# Nanobody substitutions against dihydrofolate reductase

Target, bacterial dihydrofolate reductase: MIISLIAALAVDRVIGMENAMPWHLSADLAWFKRNTLDKPVIMGRRTFESIGKPLPGRHNIVLSSHPGVNDDVTWVSTPAQALAAAGAVAEVMVIGGGKVYETFLPQAGRLYLTHIDAEVDGDTWFPDYEPDEWQSTFSAFHDADEKNTHSYCFEVLERRG

Starting nanobody, numbered sequentially along the chain: QVQLVESGGGMVQPGGSLRLSCAASGFTSGSIRDSWVRRAPGKGPEWVSSINGEGGMTLYADSVKGRFTISRDNAKNTLYLQMNSLKPEDTALYYCAKKTIDDKDLYQDWGQGTQVTVSS

This is the structural model for those sequences.
Amino acid sequence: MIISLIAALAVDRVIGMENAMPWHLSADLAWFKRNTLDKPVIMGRRTFESIGKPLPGRHNIVLSSHPGVNDDVTWVSTPAQALAAAGAVAEVMVIGGGKVYETFLPQAGRLYLTHIDAEVDGDTWFPDYEPDEWQSTFSAFHDADEKNTHSYCFEVLERRG
Amino acid sequence: QVQLVESGGGMVQPGGSLRLSCAASGFTSGSIRDSWVRRAPGKGPEWVSSINGEGGMTLYADSVKGRFTISRDNAKNTLYLQMNSLKPEDTALYYCAKKTIDDKDLYQDWGQGTQVTVSS
């Protein structure tokens, strides 16, 4: 089982709640959907509350010390429980937020990153990962266009060794 | 299917004000984020402002901070942009964008836009 993180990063690895970021990127939404559909997704409580309902077509696993009342998601209180809930799958997707990324990064084998050319004053960052530990296996740059307010670069990184 | 219709554009002199509206037609199960985006003649899209579905978090581009105010009326399912102290560089086609989730998945909708022209 590969543990993968998927995130959209502003300049200097700034992240935040998706609904508060200063961009609108249809291509990033499509990238997110394409890479998470039919896979278990692990998220923190605040990320789940920001979305407002379970993501269709995915097993939603919400990490929180205080389980919620939504019966359509799997509530877990530890990272080990989150991985056990994902079950016997090839890949599990960690979709945020910042503390959840920090928790799973040491075990992660793959990163799906969207680098967005936006400067944002933020208080949450994607964990600082060591470039020597990761190999870029896919990279695609795109300019802003009719449905994407900023330029962006999709990247897939695989952990070395 | 949700349809987004912008209104409230027009011609004003510098220093003037306009209030844009974006009415959603059709039924949605939830809104995650609403945004205003503008396109000036000969330029690409520029993000202007966003508000979350509950209305508690707002964000503005530096070029409009202090002059523009985003708001929404959940009872009317309508997004607003109050534009004050308008400048010629605010001349653009303004359109709303909505990020939502329904039973199928996450999706984004865009309106057709309303023209704002600021000239002396």

All structures and binding outcomes here come from computation, not from experiment.

## 1. K99N+L106D

Both positions lie in the binder's CDR3. K99 forms a salt bridge with target E18, while L106 rests against target L29, F32, K33 and L55 and makes a backbone hydrogen bond to that K33.

The pair is predicted to impair binding, so the starting design stays. The mutant cannot be placed reliably on the target. Putting a carboxylate in a largely hydrophobic patch is a likely cost, though losing the lysine's charge may also matter.

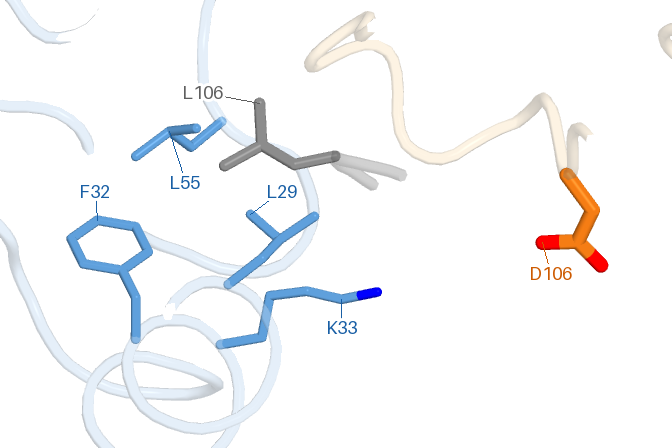
L106D overlaid on the earlier pose near target L29, F32, K33 and L55, with the old side chain gray, the new one orange and target residues blue. These views use one predicted model apiece and draw its polar contacts as dashes; the text follows the consensus of the predictions, so the two can differ.

## 2. D103T+D105G

In CDR3, D103 only grazes target K53 and P56, whereas D105 lies against target K33 and forms a salt bridge with target R58.

This mutant is predicted to impair binding severely and is dropped. Its pose is uncertain. Two negative charges disappear beside basic target residues, and glycine may loosen the loop, but neither substitution can be blamed alone.

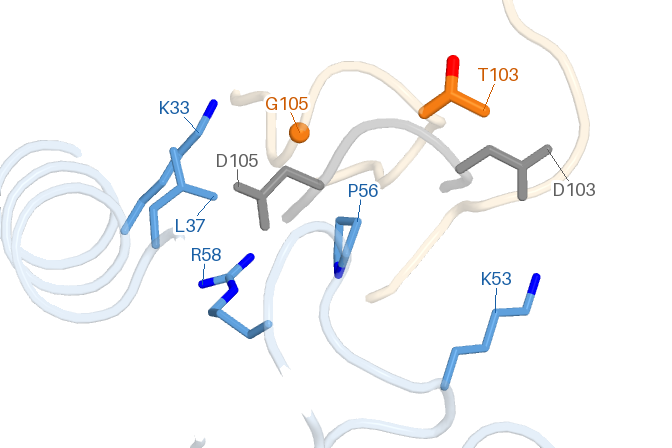
D103T+D105G with target K33, L37, K53, P56 and R58.

## 3. A97Q+D103L

A97, at the base of CDR3, sits against target H24. Binder D103 is at the fringe of target K53 and P56.

A large impairment of binding is predicted, and the starting design remains the best so far. No dependable pose emerges. Glutamine may be too long for the space beside H24, or leucine may suit the polar surroundings of K53 poorly.

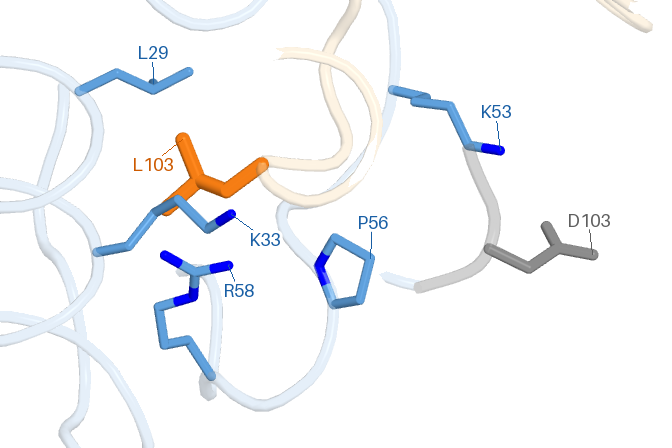
D103L overlaid on the earlier pose, with target L29, K33, K53, P56 and R58.

## 4. R33K+S35N

In CDR1, R33 hydrogen-bonds to the backbone of target E18 and leans on target N19. Binder S35 makes only slight contact with target H24.

Together they are predicted to improve binding, and both are carried forward. Binder K33 now hydrogen-bonds to the backbone of target M21 and W23, and N35 both packs against and hydrogen-bonds to H24. Elsewhere, binder Q108 gains a bond to the backbone of target S26, while D105 loses its packing on target K33 and its bridge to R58. A better polar fit to the target's E18–H24 loop probably explains the gain, with the share of each substitution unresolved.

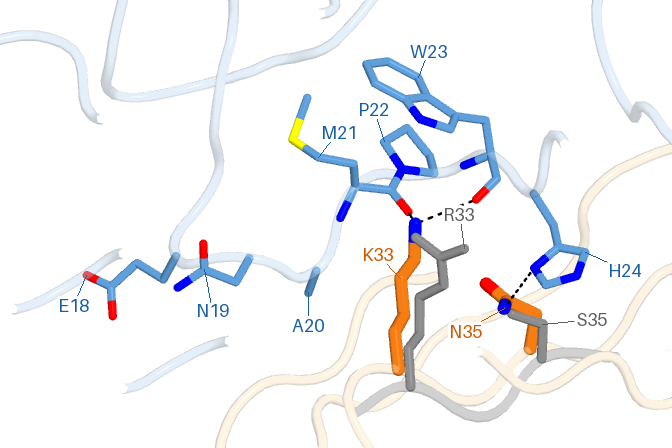
R33K+S35N beside target residues E18 through H24.

## 5. D105W

In the best design so far, D105 of CDR3 forms a salt bridge with target K33.

Tryptophan here is predicted to impair binding greatly and is not kept. The modelled complex is too uncertain to assign contacts. A bulky, neutral ring presumably cannot stand in for a small acid beside the target's positive charges.

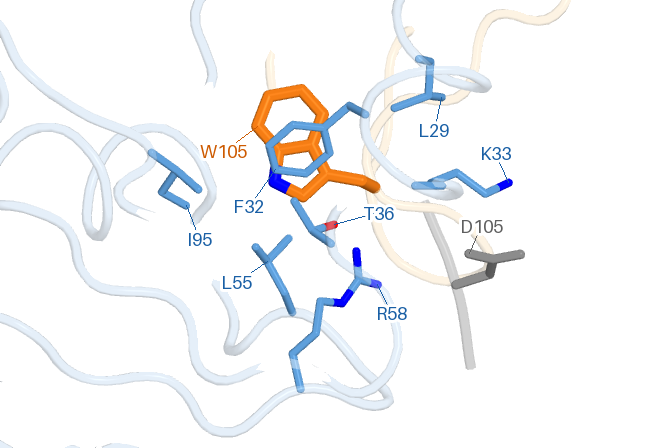
D105W overlaid on the earlier pose, among target residues including F32, K33, L55 and R58.

## 6. Y107S

Y107 in CDR3 just brushes target L29.

The substitution is predicted to improve binding and joins the best design so far. Serine has equally little contact with L29, and the differences appear elsewhere. Binder D105 trades its salt bridge with target K33 for one with R58 while packing against that lysine, and binder M57 meets target A20. Removing a large ring may let CDR3 settle more favorably.

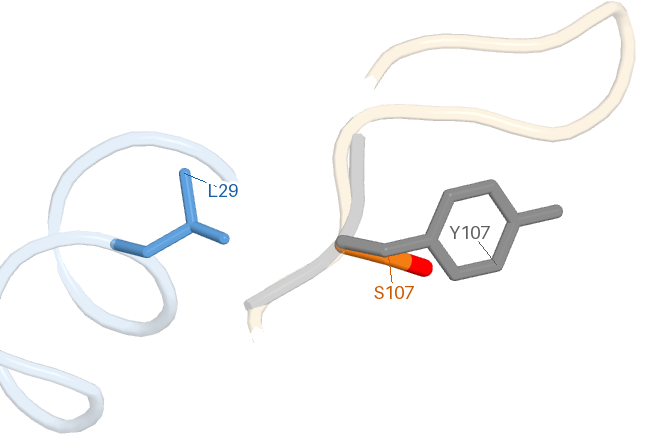
Y107S next to target L29.

## 7. K98N+L106Y

Within CDR3, K98 scarcely reaches target H24. L106 nestles among target L29, F32 and L55, with a backbone hydrogen bond to target K33.

The combination is predicted to impair binding sharply and is set aside. Without a trustworthy pose, the reason is tentative: tyrosine may be too large and polar for the leucine's site, or K98 may help shape the loop.

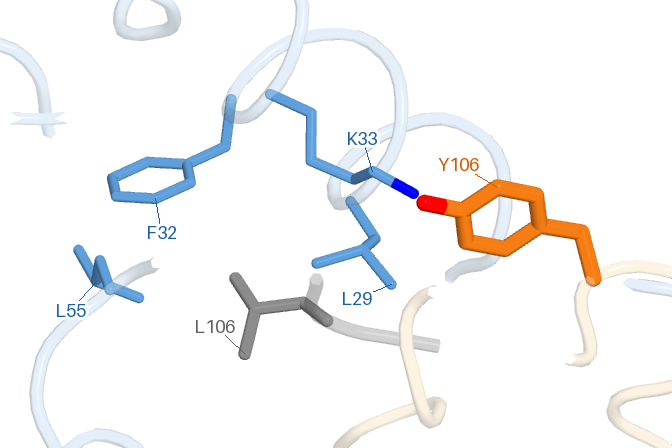
L106Y overlaid on the earlier pose, with target L29, F32, K33 and L55.

## 8. S29V+D103K

Binder S29 in CDR1 has marginal contact with target K53, the lysine with which CDR3's D103 now forms a salt bridge.

Predicted binding is heavily impaired, and neither substitution is kept. The mutant has no well-defined position on the target. Reversing the charge at 103 could turn attraction to K53 into repulsion, although an effect of S29V cannot be excluded.

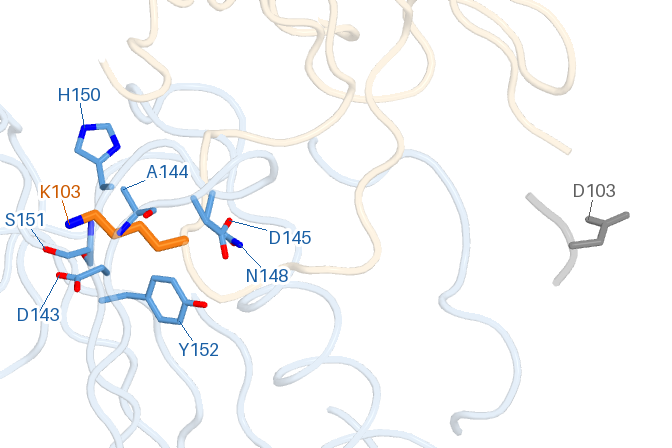
D103K overlaid on the earlier pose, with target residues including D143, D145, N148 and H150.

## 9. N52P

N52 in CDR2 lightly touches target N19.

Proline is predicted to leave binding about the same, so asparagine stays. P52 packs against N19, but binder M57 loses its contact with target A20. The two small changes may offset each other.

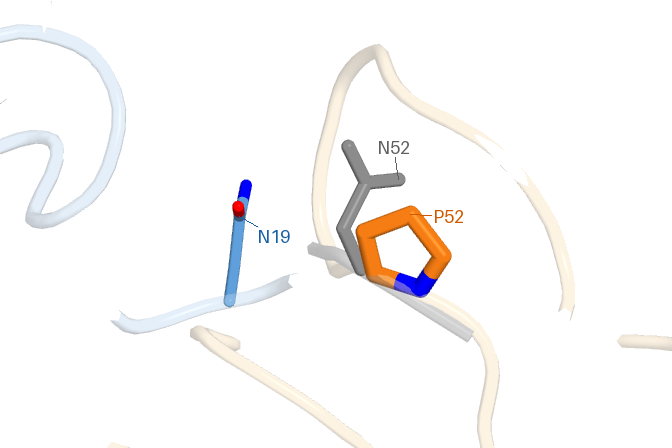
N52P next to target N19.

## 10. L59W+S107P

L59 in CDR2 lies against target A20 and M21, and S107 in CDR3 skims target L29.

These substitutions are predicted to impair binding strongly and are discarded. The new contacts cannot be read with confidence. Tryptophan could crowd the target loop, and proline could distort the backbone between binder L106 and Q108, both of which engage the target.

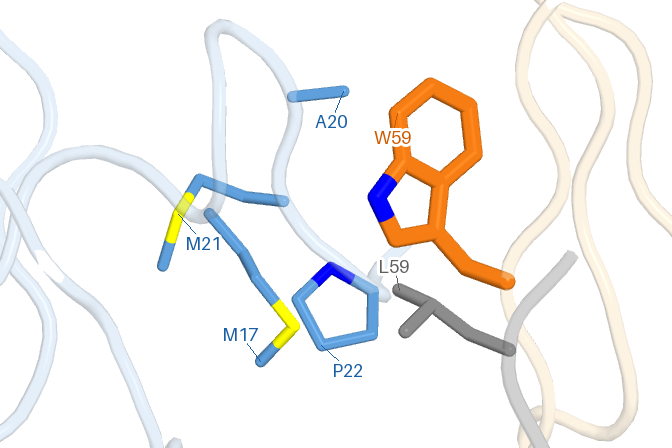
L59W with target M17, A20, M21 and P22.

## 11. D105G+Q108Y

In CDR3, D105 contacts target K33 and pairs with target R58. Q108 packs against target H24 and L29 and hydrogen-bonds to the side chain and backbone of target S26.

The prediction is a large impairment of binding, and the best design so far stands. G105 only grazes target P56. Y108 lies across target H24, L25, S26 and L29 without the hydrogen bonds. Binder I101 also loses target L55 and P56, and D103 loses its bridge to target K53, suggesting that much of CDR3 loosens its hold.

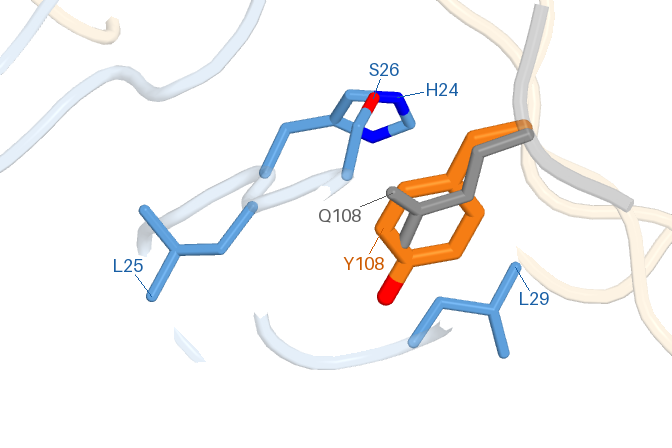
Q108Y with target H24, L25, S26 and L29.

## 12. I32S+N35S

In CDR1, I32 rests on target I51, while N35 packs against and hydrogen-bonds to target H24.

The mutant is predicted to impair binding and is not carried forward. S32 loses I51 and barely reaches target N19 and S50, whereas S35 keeps both interactions with H24. Binder K33 and Y95 gain hydrogen bonds to the backbone of target E18 and E146, respectively, and Q108 loses its bond to the backbone of target S26. The lost hydrophobic contact at 32 seems the likelier cause, though it is not tested alone.

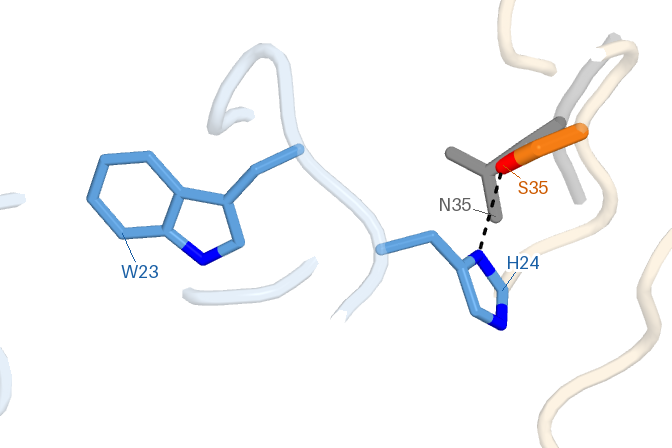
N35S with target W23 and H24.

## 13. D105V

Binder D105 lies along target K33 and makes its salt bridge with target R58.

Valine is predicted to impair binding severely, so aspartate remains. No reliable placement is found. Since a compact hydrophobic residue fails as tryptophan does, the missing carboxylate is a better explanation than bulk alone.

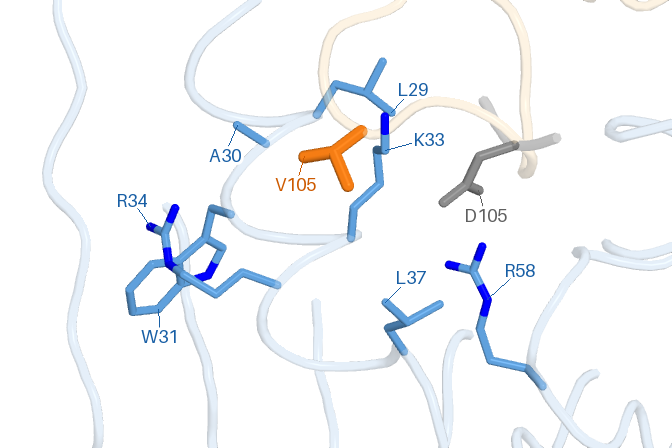
D105V overlaid on the earlier pose, among target residues including K33, R34, L37 and R58.

## 14. K99L

K99 in CDR3, paired with target E18 in the starting design, now makes only glancing contact with target H24 and L29.

Leucine is predicted to improve binding and is adopted. It packs against target E18 and L29, and binder K33 gains a hydrogen bond to the E18 backbone. A branched nonpolar side chain probably fills this space better than a lysine that has no charge partner on the target.

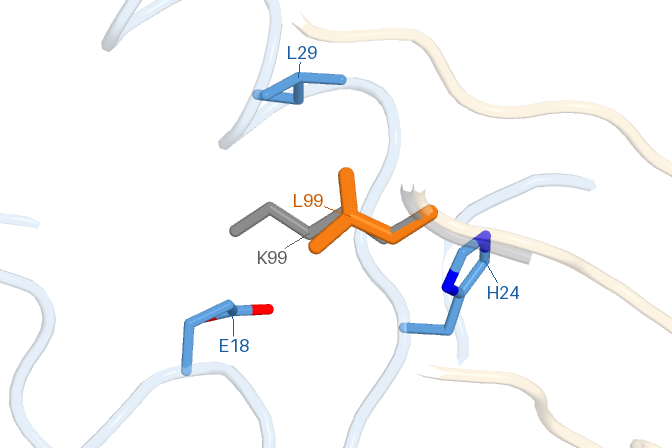
K99L with target E18, H24 and L29.

## 15. D103E+Q108Y

Binder D103 forms a salt bridge with target K53. Further along CDR3, Q108 contacts target H24, S26 and L29, hydrogen-bonding to the serine's side chain and backbone.

Binding is predicted to be impaired, and the pair is dropped. E103 loses the bridge and just brushes target P56. Y108 packs against target H24, L25, S26 and L29 and hydrogen-bonds to target E18 instead of S26. The new bond may not make up for the polar contacts lost at one or both positions.

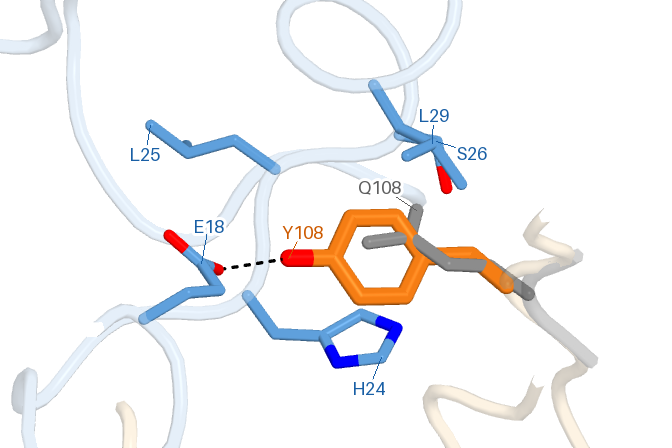
Q108Y with target E18, H24, L25, S26 and L29.

## 16. N35S+M57I

N35 in CDR1 meets target H24 through packing and a hydrogen bond, and M57 in CDR2 sits on target A20.

This pair is predicted to improve binding and becomes the best design so far. S35 and I57 preserve those contacts. Binder K33 now packs against target H24, and Q108 gains a hydrogen bond to H24 while giving up its packing and backbone bond with target S26. Smaller serine may make room around H24, or the less flexible isoleucine may fit A20 better; their effects are not separated. The result also points toward I32S as the liability in mutant 12.

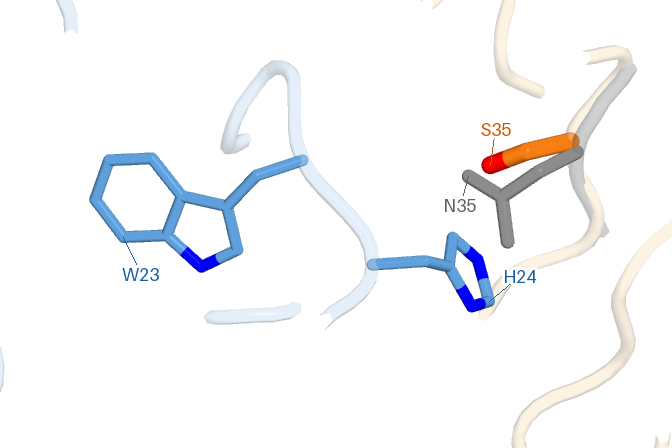
N35S beside target W23 and H24.

## 17. D103E

D103 in CDR3 is still paired with target K53.

Essentially no change in binding is predicted, and aspartate is retained. Glutamate loses the salt bridge and only skims target P56, so that particular bridge seems dispensable, at least while the negative charge remains. This makes Q108Y the more probable cause of the impairment in mutant 15.

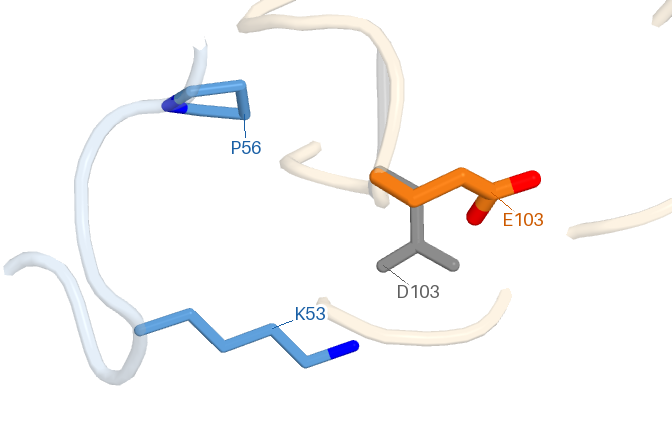
D103E with target K53 and P56.

## 18. K104D

K104 in CDR3 has minimal contact with target P56.

The charge reversal is predicted to leave binding much as it is, and lysine stays. Aspartate is similarly peripheral to P56, which probably explains why either charge is tolerated.

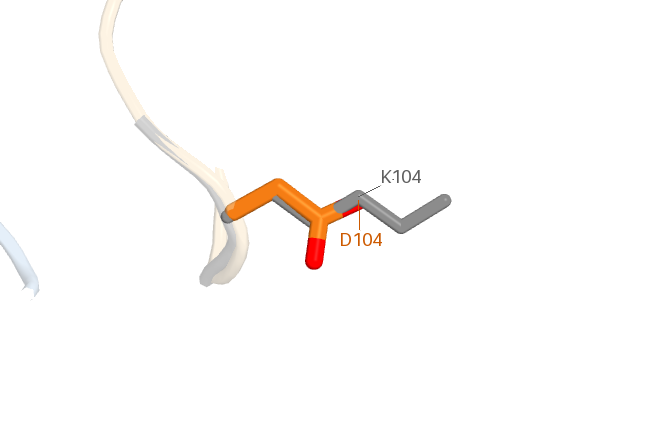
K104D, with no target residue close enough to be drawn.

## The best design and what the target favors

Best design overall: QVQLVESGGGMVQPGGSLRLSCAASGFTSGSIKDSWVRRAPGKGPEWVSSINGEGGITLYADSVKGRFTISRDNAKNTLYLQMNSLKPEDTALYYCAKLTIDDKDLSQDWGQGTQVTVSS

It carries R33K+M57I+K99L+Y107S, with position 35 back at its original serine. These substitutions are predicted to improve binding greatly over the start, and the interface is modelled with confidence.

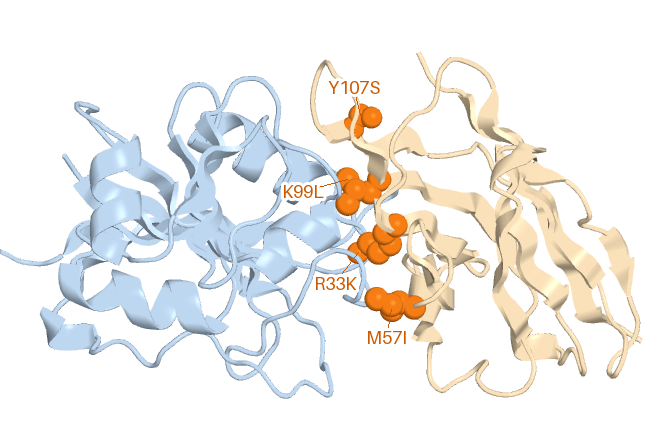
The whole final complex, with the target pale blue, the binder pale orange and side chains that differ from the start as orange spheres.

The predictions favor a CDR3 that combines negative charge with medium-sized aliphatic side chains. The clearest preference is for aspartate at 105, beside target K33 and R58. Leucine suits 99, against target E18 and L29, and appears to suit 106, against target L29, F32 and L55, although 106 is only changed in pairs. Glutamine at 108, hydrogen-bonded to target H24 and S26, seems preferable to tyrosine, and serine outranks tyrosine at 107. Either acid serves at 103, and either charge at 104.

In CDR1 and CDR2, the favored design has isoleucine at 32 against target I51, lysine at 33 bridging to target E18 and bonding to the backbone of that loop, and a small polar residue at 35 beside target H24. Aliphatic residues at 57 and 59 cover target A20. Further contacts go untested: binder I101 packs against target K53, L55 and P56, framework V37, P45 and W47 gather around target T149, and framework W110 meets target H24, S26 and K147.

Above all, the predictions argue against replacing the acid at 105 with a hydrophobic residue. With less certainty, because the evidence comes from paired substitutions, they also disfavor a charged or aromatic residue at 106, loss of the acid at 103 or the hydrophobic side chain at 32, extra bulk at 59 or 97, glycine at 105 and proline at 107.